Translation initiation factor IF-1 from Verrucomicrobiota, a small protein that acts on the ribosome at the start of protein synthesis, offers a binder a mixed surface. Greasy side chains (Ile7, Leu26, Val58, Val61) sit among a glutamate (Glu9), an aspartate (Asp60), a histidine (His30) and an exposed tyrosine (Tyr59). Much of the site is loop: Pro4 and Gly5 on one stretch, Ala27 and Asn28 on another, Val58 to Val61 on a third. A binder must cover the greasy parts without stranding the polar ones.

Target sequence: MSRPGHIEEDGIVCEVRSECVCVVQLANGHKLWAGISRRDAGKQRLAVGDRVRVEISVYDVSRGRIVMPVRRETSDDI

The starting design was an 82-residue helical minibinder. In its helix 2, Phe36 and Val40 covered the target's Ile7 and Val58, and Val40's backbone hydrogen-bonded to the backbone of Gly5. Leu41 and Pro42, in the loop that follows, met Val58 and Pro4. In helix 3, Arg49, Leu50 and Lys53 lay against Tyr59, which also took a hydrogen bond with Glu46's backbone. In helix 4, Gln65 bonded to Asp60, Asp68, Leu69 and Ile72 touched Val61, Tyr67 met His30, Tyr75 covered Glu9, Ala27 and Asn28, and Lys79 formed a salt bridge with Glu9.

Starting sequence: PSREELAKRVVDIIVSSLRRSGEPVSEEEISFLYDFLLEVLPNKDEIERLLNKLQSMPEEKLARQAYDLLKIAEYVAKKRRQ

Predicted starting complex, target first:
């Protein structure tokens, strides 16, 4: 717990809705809408299967903000 | 009211919503939720803000938030006990 009223959790991108919005699933199976700024979206594209860290407000747990850029361990061309 | 009393009010709203939706809620889950709220919301103002938001939600939205909060609280509690 890094901030009052917020939690940070790891999750997996399970659906990409747009360049800035995806659905992330936590390890317990819960899904939430997660946003990333347009600037960050330009730096790293979100893809299904990507591991992300999300900040979730307890005031609306259906939505969160992607905190960490995605990392890919696949050697294929991006 | 104290942080603990405010947290109990939040728990009551969440549990009542879940029971109205037909979801069983165990005492263990209630305990996880209570502990979670006190940990994540260290100040009375923050707990009161959550209480006010939950009280203002349409029933359908409240039910979804309540379910997700209960499951997140359980998830966090179980991670910490490992």

Everything here, structures and outcomes alike, is computed: binding was predicted from a model's own score for the interface, never measured. Each mutant was compared with the parent, the best design up to that point, and replaced it only if favored.

The first mutant combined Val40→Leu, Glu46→Met and Tyr75→His, and it was disfavored by the calculation, so the parent stayed. Leu40 kept the backbone bond to Gly5 but lost touch with the target's Met1. Met46 gained Pro4. His75 hydrogen-bonded to Glu9 yet no longer covered Ala27, and the smaller, more polar ring was probably a poorer cover than tyrosine.

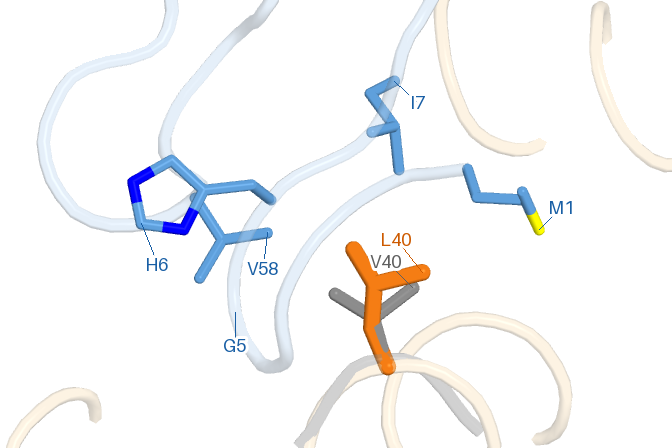
Close-up of Val40→Leu, old side chain gray, new one orange, with target residues Met1, Gly5, His6, Ile7 and Val58 in blue. In every panel, a dashed line is a polar contact in that particular model; the discussion ignores those that don't recur across predictions.

Next came Glu46→Phe, Arg49→Met and Lys53→Trp, all in helix 3 facing Tyr59. This mutant was predicted to bind far more weakly, and the parent was kept. The model could not place the complex with confidence, so there are no dependable contacts from which to explain the loss.

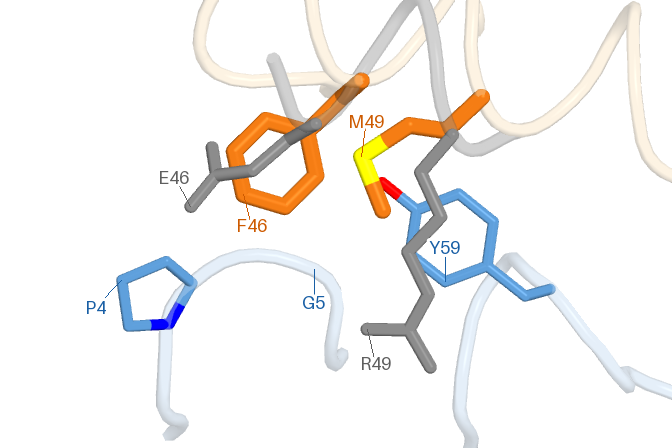
Close-up of Glu46→Phe and Arg49→Met, with target residues Pro4, Gly5 and Tyr59.

Leu41→Met, Ile72→Val and Tyr75→Arg were then tried together on the same parent, and the calculation disfavored them. Met41 added Tyr59 to its contact with Val58, Val72 moved from Val61 to Ile7, and Arg75 made a salt bridge with Glu9 while still touching Ala27 and Asn28. Opposite charges had met as one would hope, so these contacts don't explain the result.

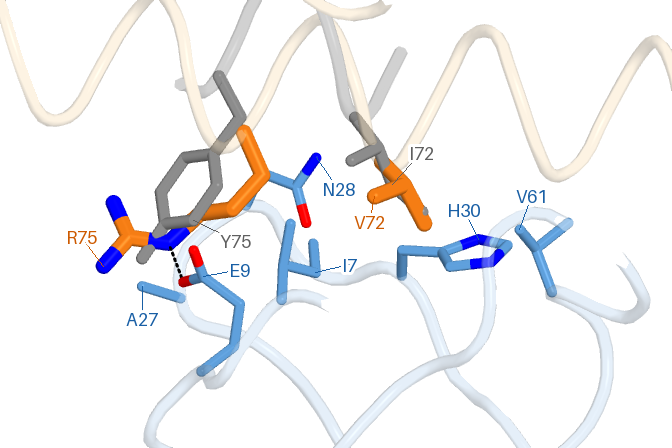
Close-up of Tyr75→Arg and Ile72→Val, with target residues Ile7, Glu9, Ala27, Asn28, His30 and Val61.

The mutant carrying Val40→Leu, Glu46→Leu and Arg80→Glu was also predicted to bind more weakly than the unchanged parent. Leu40 held Gly5 and Ile7 but lost Met1 and Val58. Position 46 kept its bond to Tyr59, as a backbone contact can when the side chain changes. Arg80 had only grazed Met1, and Glu80 met nothing. The likeliest cost was the lost greasy contact around residue 40.

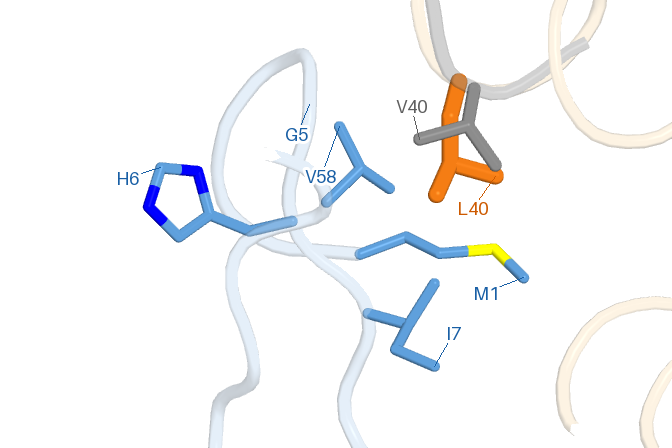
Close-up of Val40→Leu, with target residues Met1, Gly5, His6, Ile7 and Val58.

Leu41→Phe, Pro42→Leu and Tyr75→Leu made up the following mutant, which was strongly disfavored; the parent stood. Phe41 reached Gly5, Val58 and Tyr59, and Leu75 exchanged Ala27 for Leu26. Leu42, however, no longer touched Pro4. That loss may have contributed, though it seems too small to account for so large a drop.

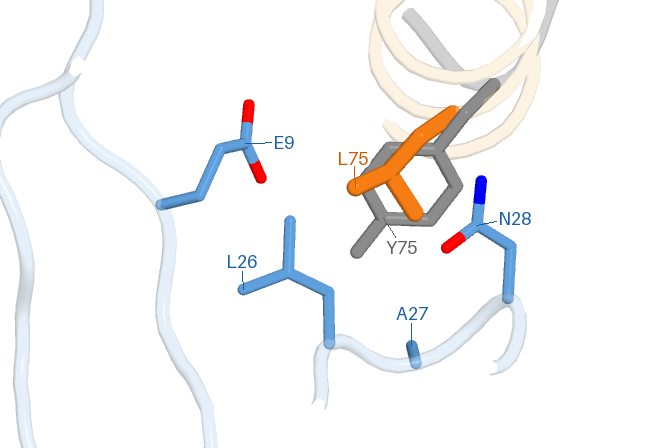
Close-up of Tyr75→Leu, with target residues Glu9, Leu26, Ala27 and Asn28.

With Leu50→Trp, Asp68→Pro and Leu69→Ile, the prediction was again weaker binding, and nothing was carried forward. Trp50 spread over both Val58 and Tyr59, and Ile69 kept Val61. Pro68 moved from Val61 to His30, and Gln65 lost its packing against Asp60. Proline fits poorly within a helix, which may have outweighed the tryptophan's extra contact.

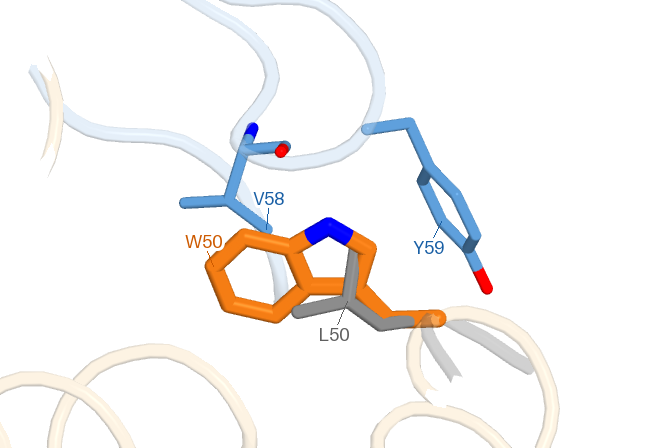
Close-up of Leu50→Trp, with target residues Val58 and Tyr59.

Arg49→Gln, Lys71→Leu and Arg80→Asn were tested next, and this mutant was predicted to bind far more weakly than the parent, which remained in place. Gln49 still lay against Tyr59, and residue 71 now made a backbone hydrogen bond to Asn28. Only Arg80's slight contact with Met1 disappeared. The contacts leave the size of this loss unexplained.

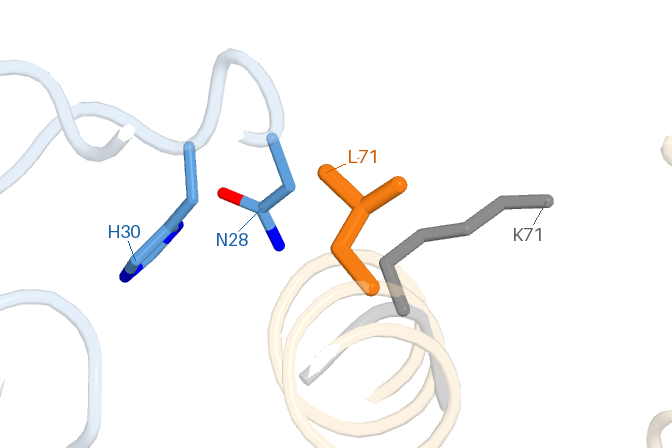
Close-up of Lys71→Leu, with target residues Asn28 and His30.

In the mutant with Glu46→Trp, Gln65→Asn and Lys79→Arg, binding was disfavored by the calculation, and the parent was retained. Trp46 gained Pro4 and Tyr59, and Arg79 preserved the salt bridge with Glu9. Asn65 held on to nothing, whereas Gln65 had bonded to Asp60 and to the backbone of Val61. The shorter side chain probably fell short of the target.

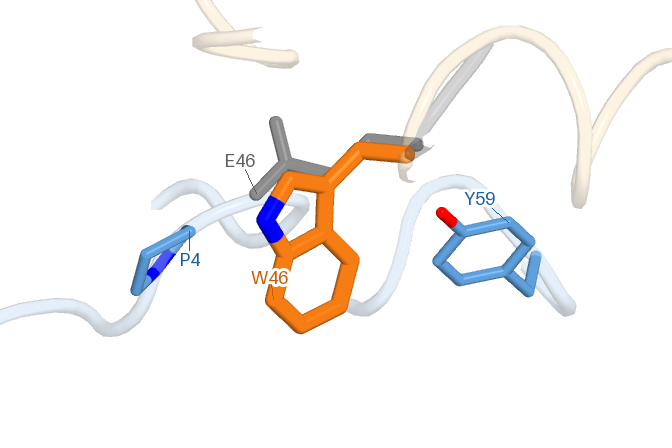
Close-up of Glu46→Trp, with target residues Pro4 and Tyr59.

Glu46→Asp, Leu50→Tyr and Arg80→Phe came together in a mutant that was disfavored, leaving the parent as it was. Asp46 kept the backbone bond to Tyr59. Tyr50 added Val58, including a hydrogen bond to its backbone, but Gln65 let go of Asp60, Leu69 lost Val61, and Phe80 found no partner. New contacts in helix 3 were apparently paid for in helix 4.

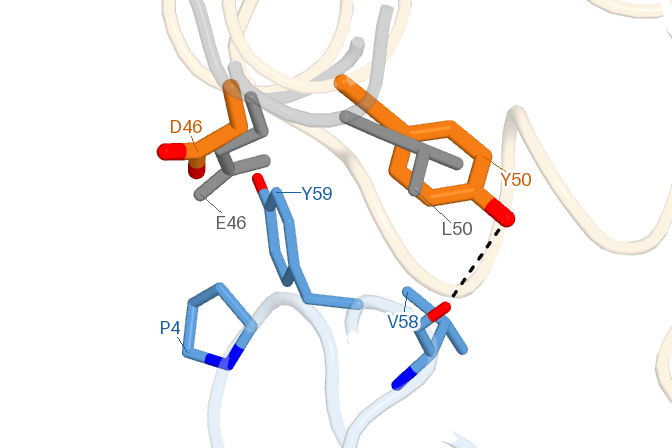
Close-up of Leu50→Tyr and Glu46→Asp, with target residues Pro4, Val58 and Tyr59.

The mutant joining Gln65→Met, Lys71→Arg and Tyr75→Met was favored by the calculation and became the parent. Met65 gave up the hydrogen bonds to Asp60 and Val61 and rested on Tyr59 instead. Arg71 made a backbone bond to Asn28, and Met75 kept Glu9 and Asn28 while exchanging Ala27 for Leu26. Greasy contact may have been worth more here than the lost polar bonds, but the three mutations can't be separated.

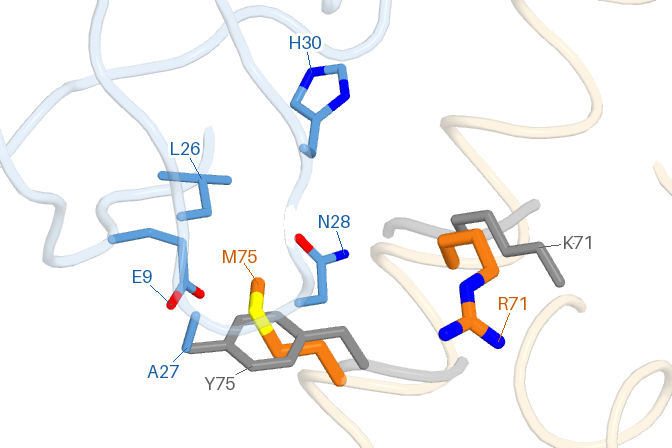
Close-up of Tyr75→Met and Lys71→Arg, with target residues Glu9, Leu26, Ala27, Asn28 and His30.

On this new parent, Glu46→Leu, Leu50→Tyr and Ile72→Phe were introduced, and the mutant was predicted to bind far more weakly; it was dropped. Phe72 touched Ile7, Leu26, His30, Ile56 and Val61, many more residues than isoleucine had. Yet Arg49 lost Tyr59 and Arg71 lost its backbone bond to Asn28. The larger ring may have disturbed its surroundings, so that more contact at one residue did not mean a better interface.

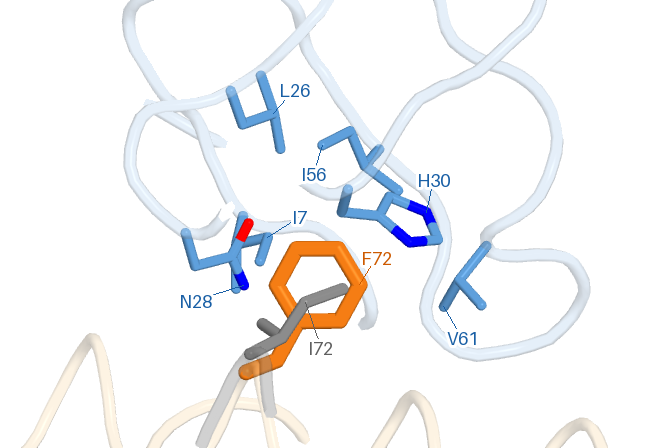
Close-up of Ile72→Phe, with target residues Ile7, Leu26, Asn28, His30, Ile56 and Val61.

Val40→Glu, Asp68→Thr and Met75→Asn followed, and the calculation strongly disfavored the set, so the parent was unchanged. Glu40 kept its backbone bond but no longer packed against Gly5 or Val58. Asn75 hydrogen-bonded to Glu9 and to the backbone of Asn28, and Thr68 kept His30 and Val61. A charged side chain beside Ile7 and Val58 is a plausible cause.

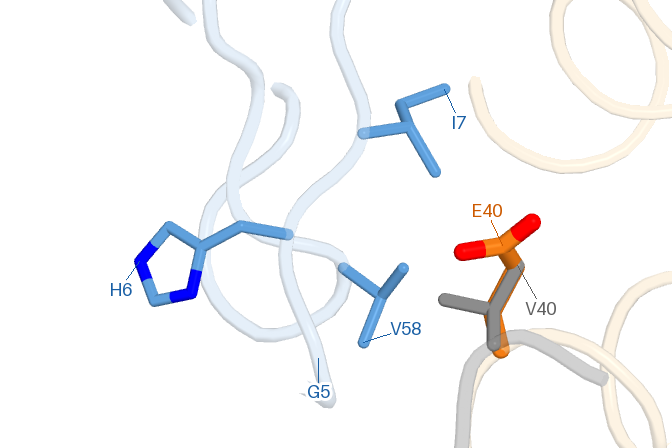
Close-up of Val40→Glu, with target residues Gly5, His6, Ile7 and Val58.

A mutant with Glu46→Asp, Met65→Phe and Val76→Ile was predicted to bind more tightly, and it took over as the parent. Asp46 made the same backbone bond to Tyr59 as before. Phe65 covered Val58 as well as Tyr59, and Ile76 reached Ile7, where valine had only brushed Glu9. Asp68 lost Val61, while Ile72 gained His30. Larger greasy side chains at 65 and 76 probably helped, though neither was tested alone.

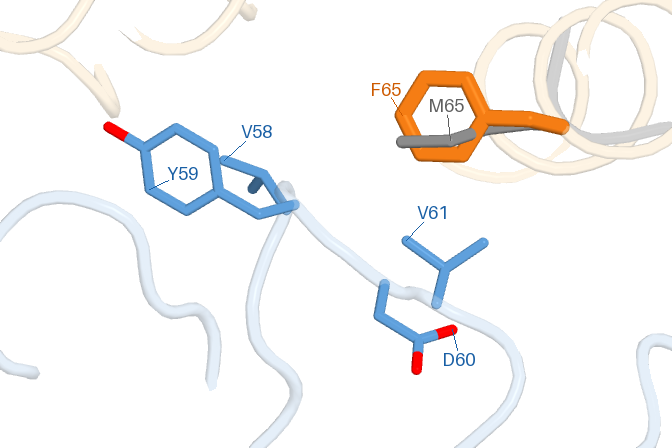
Close-up of Met65→Phe, with target residues Val58, Tyr59, Asp60 and Val61.

Ile14→Ala, Asp35→Asn and Lys79→Arg were then combined, and the prediction was essentially level with the parent, which was kept. Residues 14 and 35 met no part of the target before or after. Arg79 held the salt bridge with Glu9, as expected when one positive side chain replaces another.

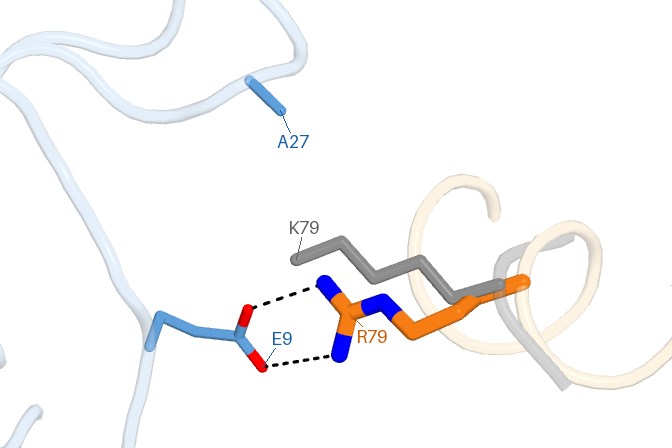
Close-up of Lys79→Arg, with target residues Glu9 and Ala27.

Phe36→Gln, Asp46→Asn and Phe65→Met gave a mutant that was disfavored, and the parent held its place. Gln36 lost both Ile7 and Val58, Met65 kept only Tyr59, and Val40 also came away from Val58. Asn46 retained the backbone bond. Replacing an aromatic ring with a polar chain beside greasy residues probably cost binding.

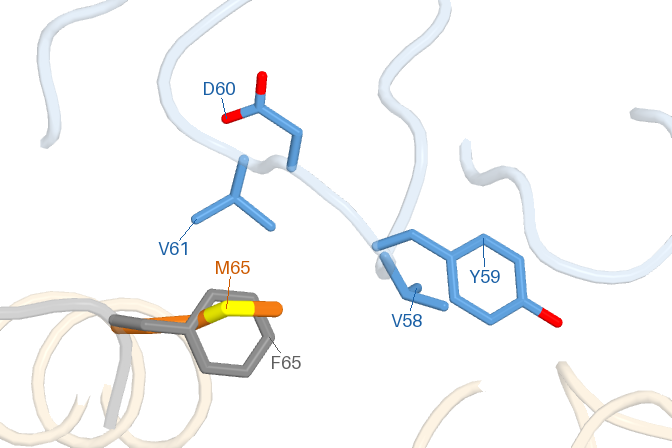
Close-up of Phe65→Met, with target residues Val58, Tyr59, Asp60 and Val61.

For Val40→His, Leu50→Thr and Leu69→Met, the calculation predicted far weaker binding, and the parent was not replaced. His40 kept the backbone bond and Ile7 but lost its packing on Gly5 and Val58. Thr50 scarcely met Tyr59, while Met69 gained firmer contact with Val58 and Val61. Smaller or more polar side chains at 40 and 50 likely left greasy surface uncovered.

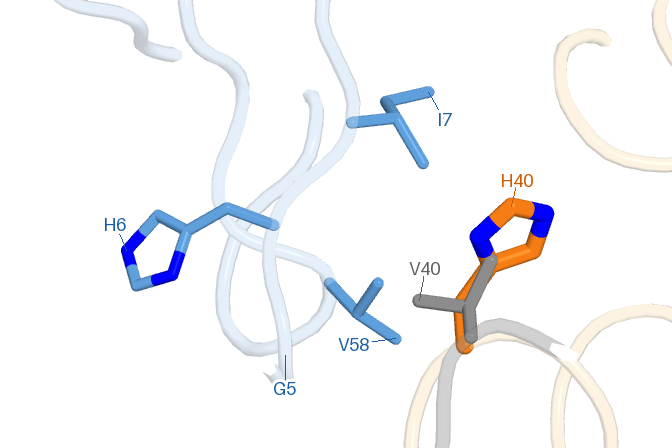
Close-up of Val40→His, with target residues Gly5, His6, Ile7 and Val58.

Arg49→Lys, Leu50→Pro and Arg71→Ala were likewise strongly disfavored as a set, and the parent carried on. Lys49 lost Tyr59, as did the unmutated Lys53, although Pro50 still touched it. Ala71 kept its backbone bond to Asn28. Proline within helix 3 may well have disturbed the surface facing Tyr59.

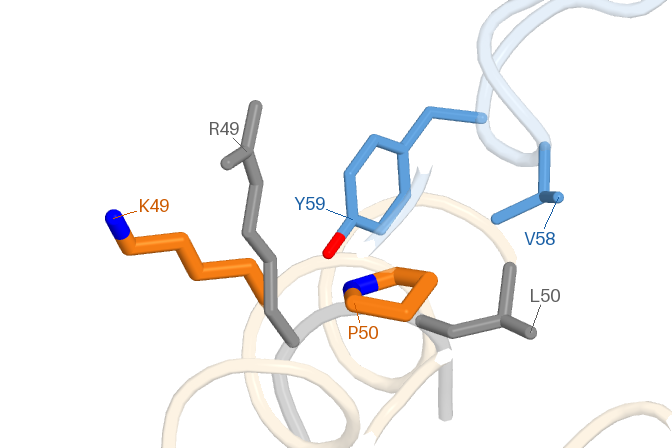
Close-up of Leu50→Pro and Arg49→Lys, with target residues Val58 and Tyr59.

Asp46→Met, Asp68→Asn and Met75→Gln were combined in a mutant predicted to bind far more weakly than the parent, which stayed. Met46 gained Pro4, and Asn68 added a hydrogen bond to His30. Gln75 hydrogen-bonded to Glu9 but gave up Leu26, Ala27 and Asn28. One polar bond probably did not repay that lost cover.

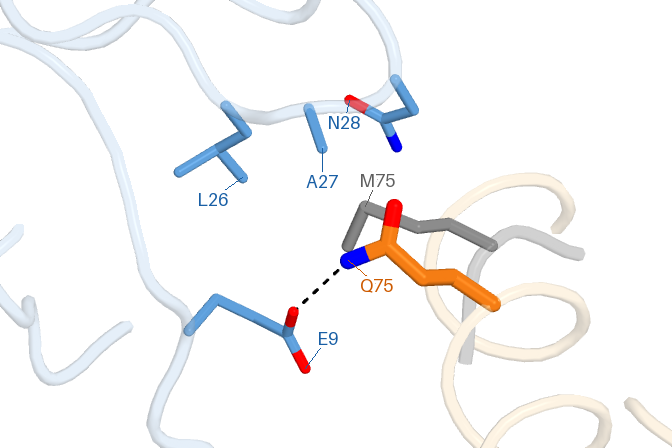
Close-up of Met75→Gln, with target residues Glu9, Leu26, Ala27 and Asn28.

The best design overall was therefore the mutant that brought in Asp46, Phe65 and Ile76 on top of Arg71 and Met75. It differs from the starting design at those five positions.

Final sequence: PSREELAKRVVDIIVSSLRRSGEPVSEEEISFLYDFLLEVLPNKDDIERLLNKLQSMPEEKLARFAYDLLRIAEMIAKKRRQ

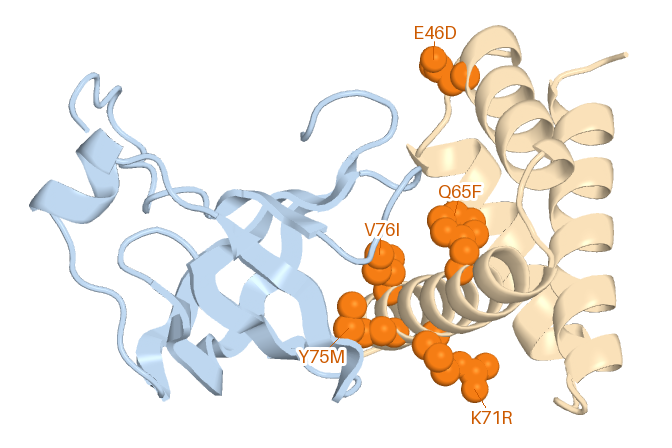
The whole final complex, target pale blue and binder pale orange, with the side chains that differ from the start as orange spheres.

What the predictions favor for this target is a greasy, well-fitted core with charge at its edge. Around Ile7 and Val58, they favor Phe36 and Val40: glutamine at 36 and leucine, glutamate or histidine at 40 appeared only in disfavored mutants. Against Tyr59, they favor Leu50 flanked by Arg49 and Lys53, and no substitution tried at these three positions was in a favored mutant. Position 65 suits a side chain that covers Tyr59, and phenylalanine, which also reaches Val58, was in the best design.

Over Leu26, Ala27 and Asn28, methionine at 75 is the favored choice; histidine, arginine, leucine, asparagine and glutamine all sat in disfavored mutants. Isoleucine suits 72, where neither valine nor phenylalanine was favored, and 76, where it meets Ile7. Position 79 needs a positive charge for Glu9, and lysine and arginine look interchangeable. At 46 the bond to Tyr59 comes from the backbone, so the side chain's role is unclear, though the best design has aspartate there.

The things to avoid are proline within the helices, polar or charged side chains facing Ile7 and Val58, and bulk added only to gain contacts. Because mutations were always made in threes, these lessons about single positions remain inferences, best checked one mutation at a time.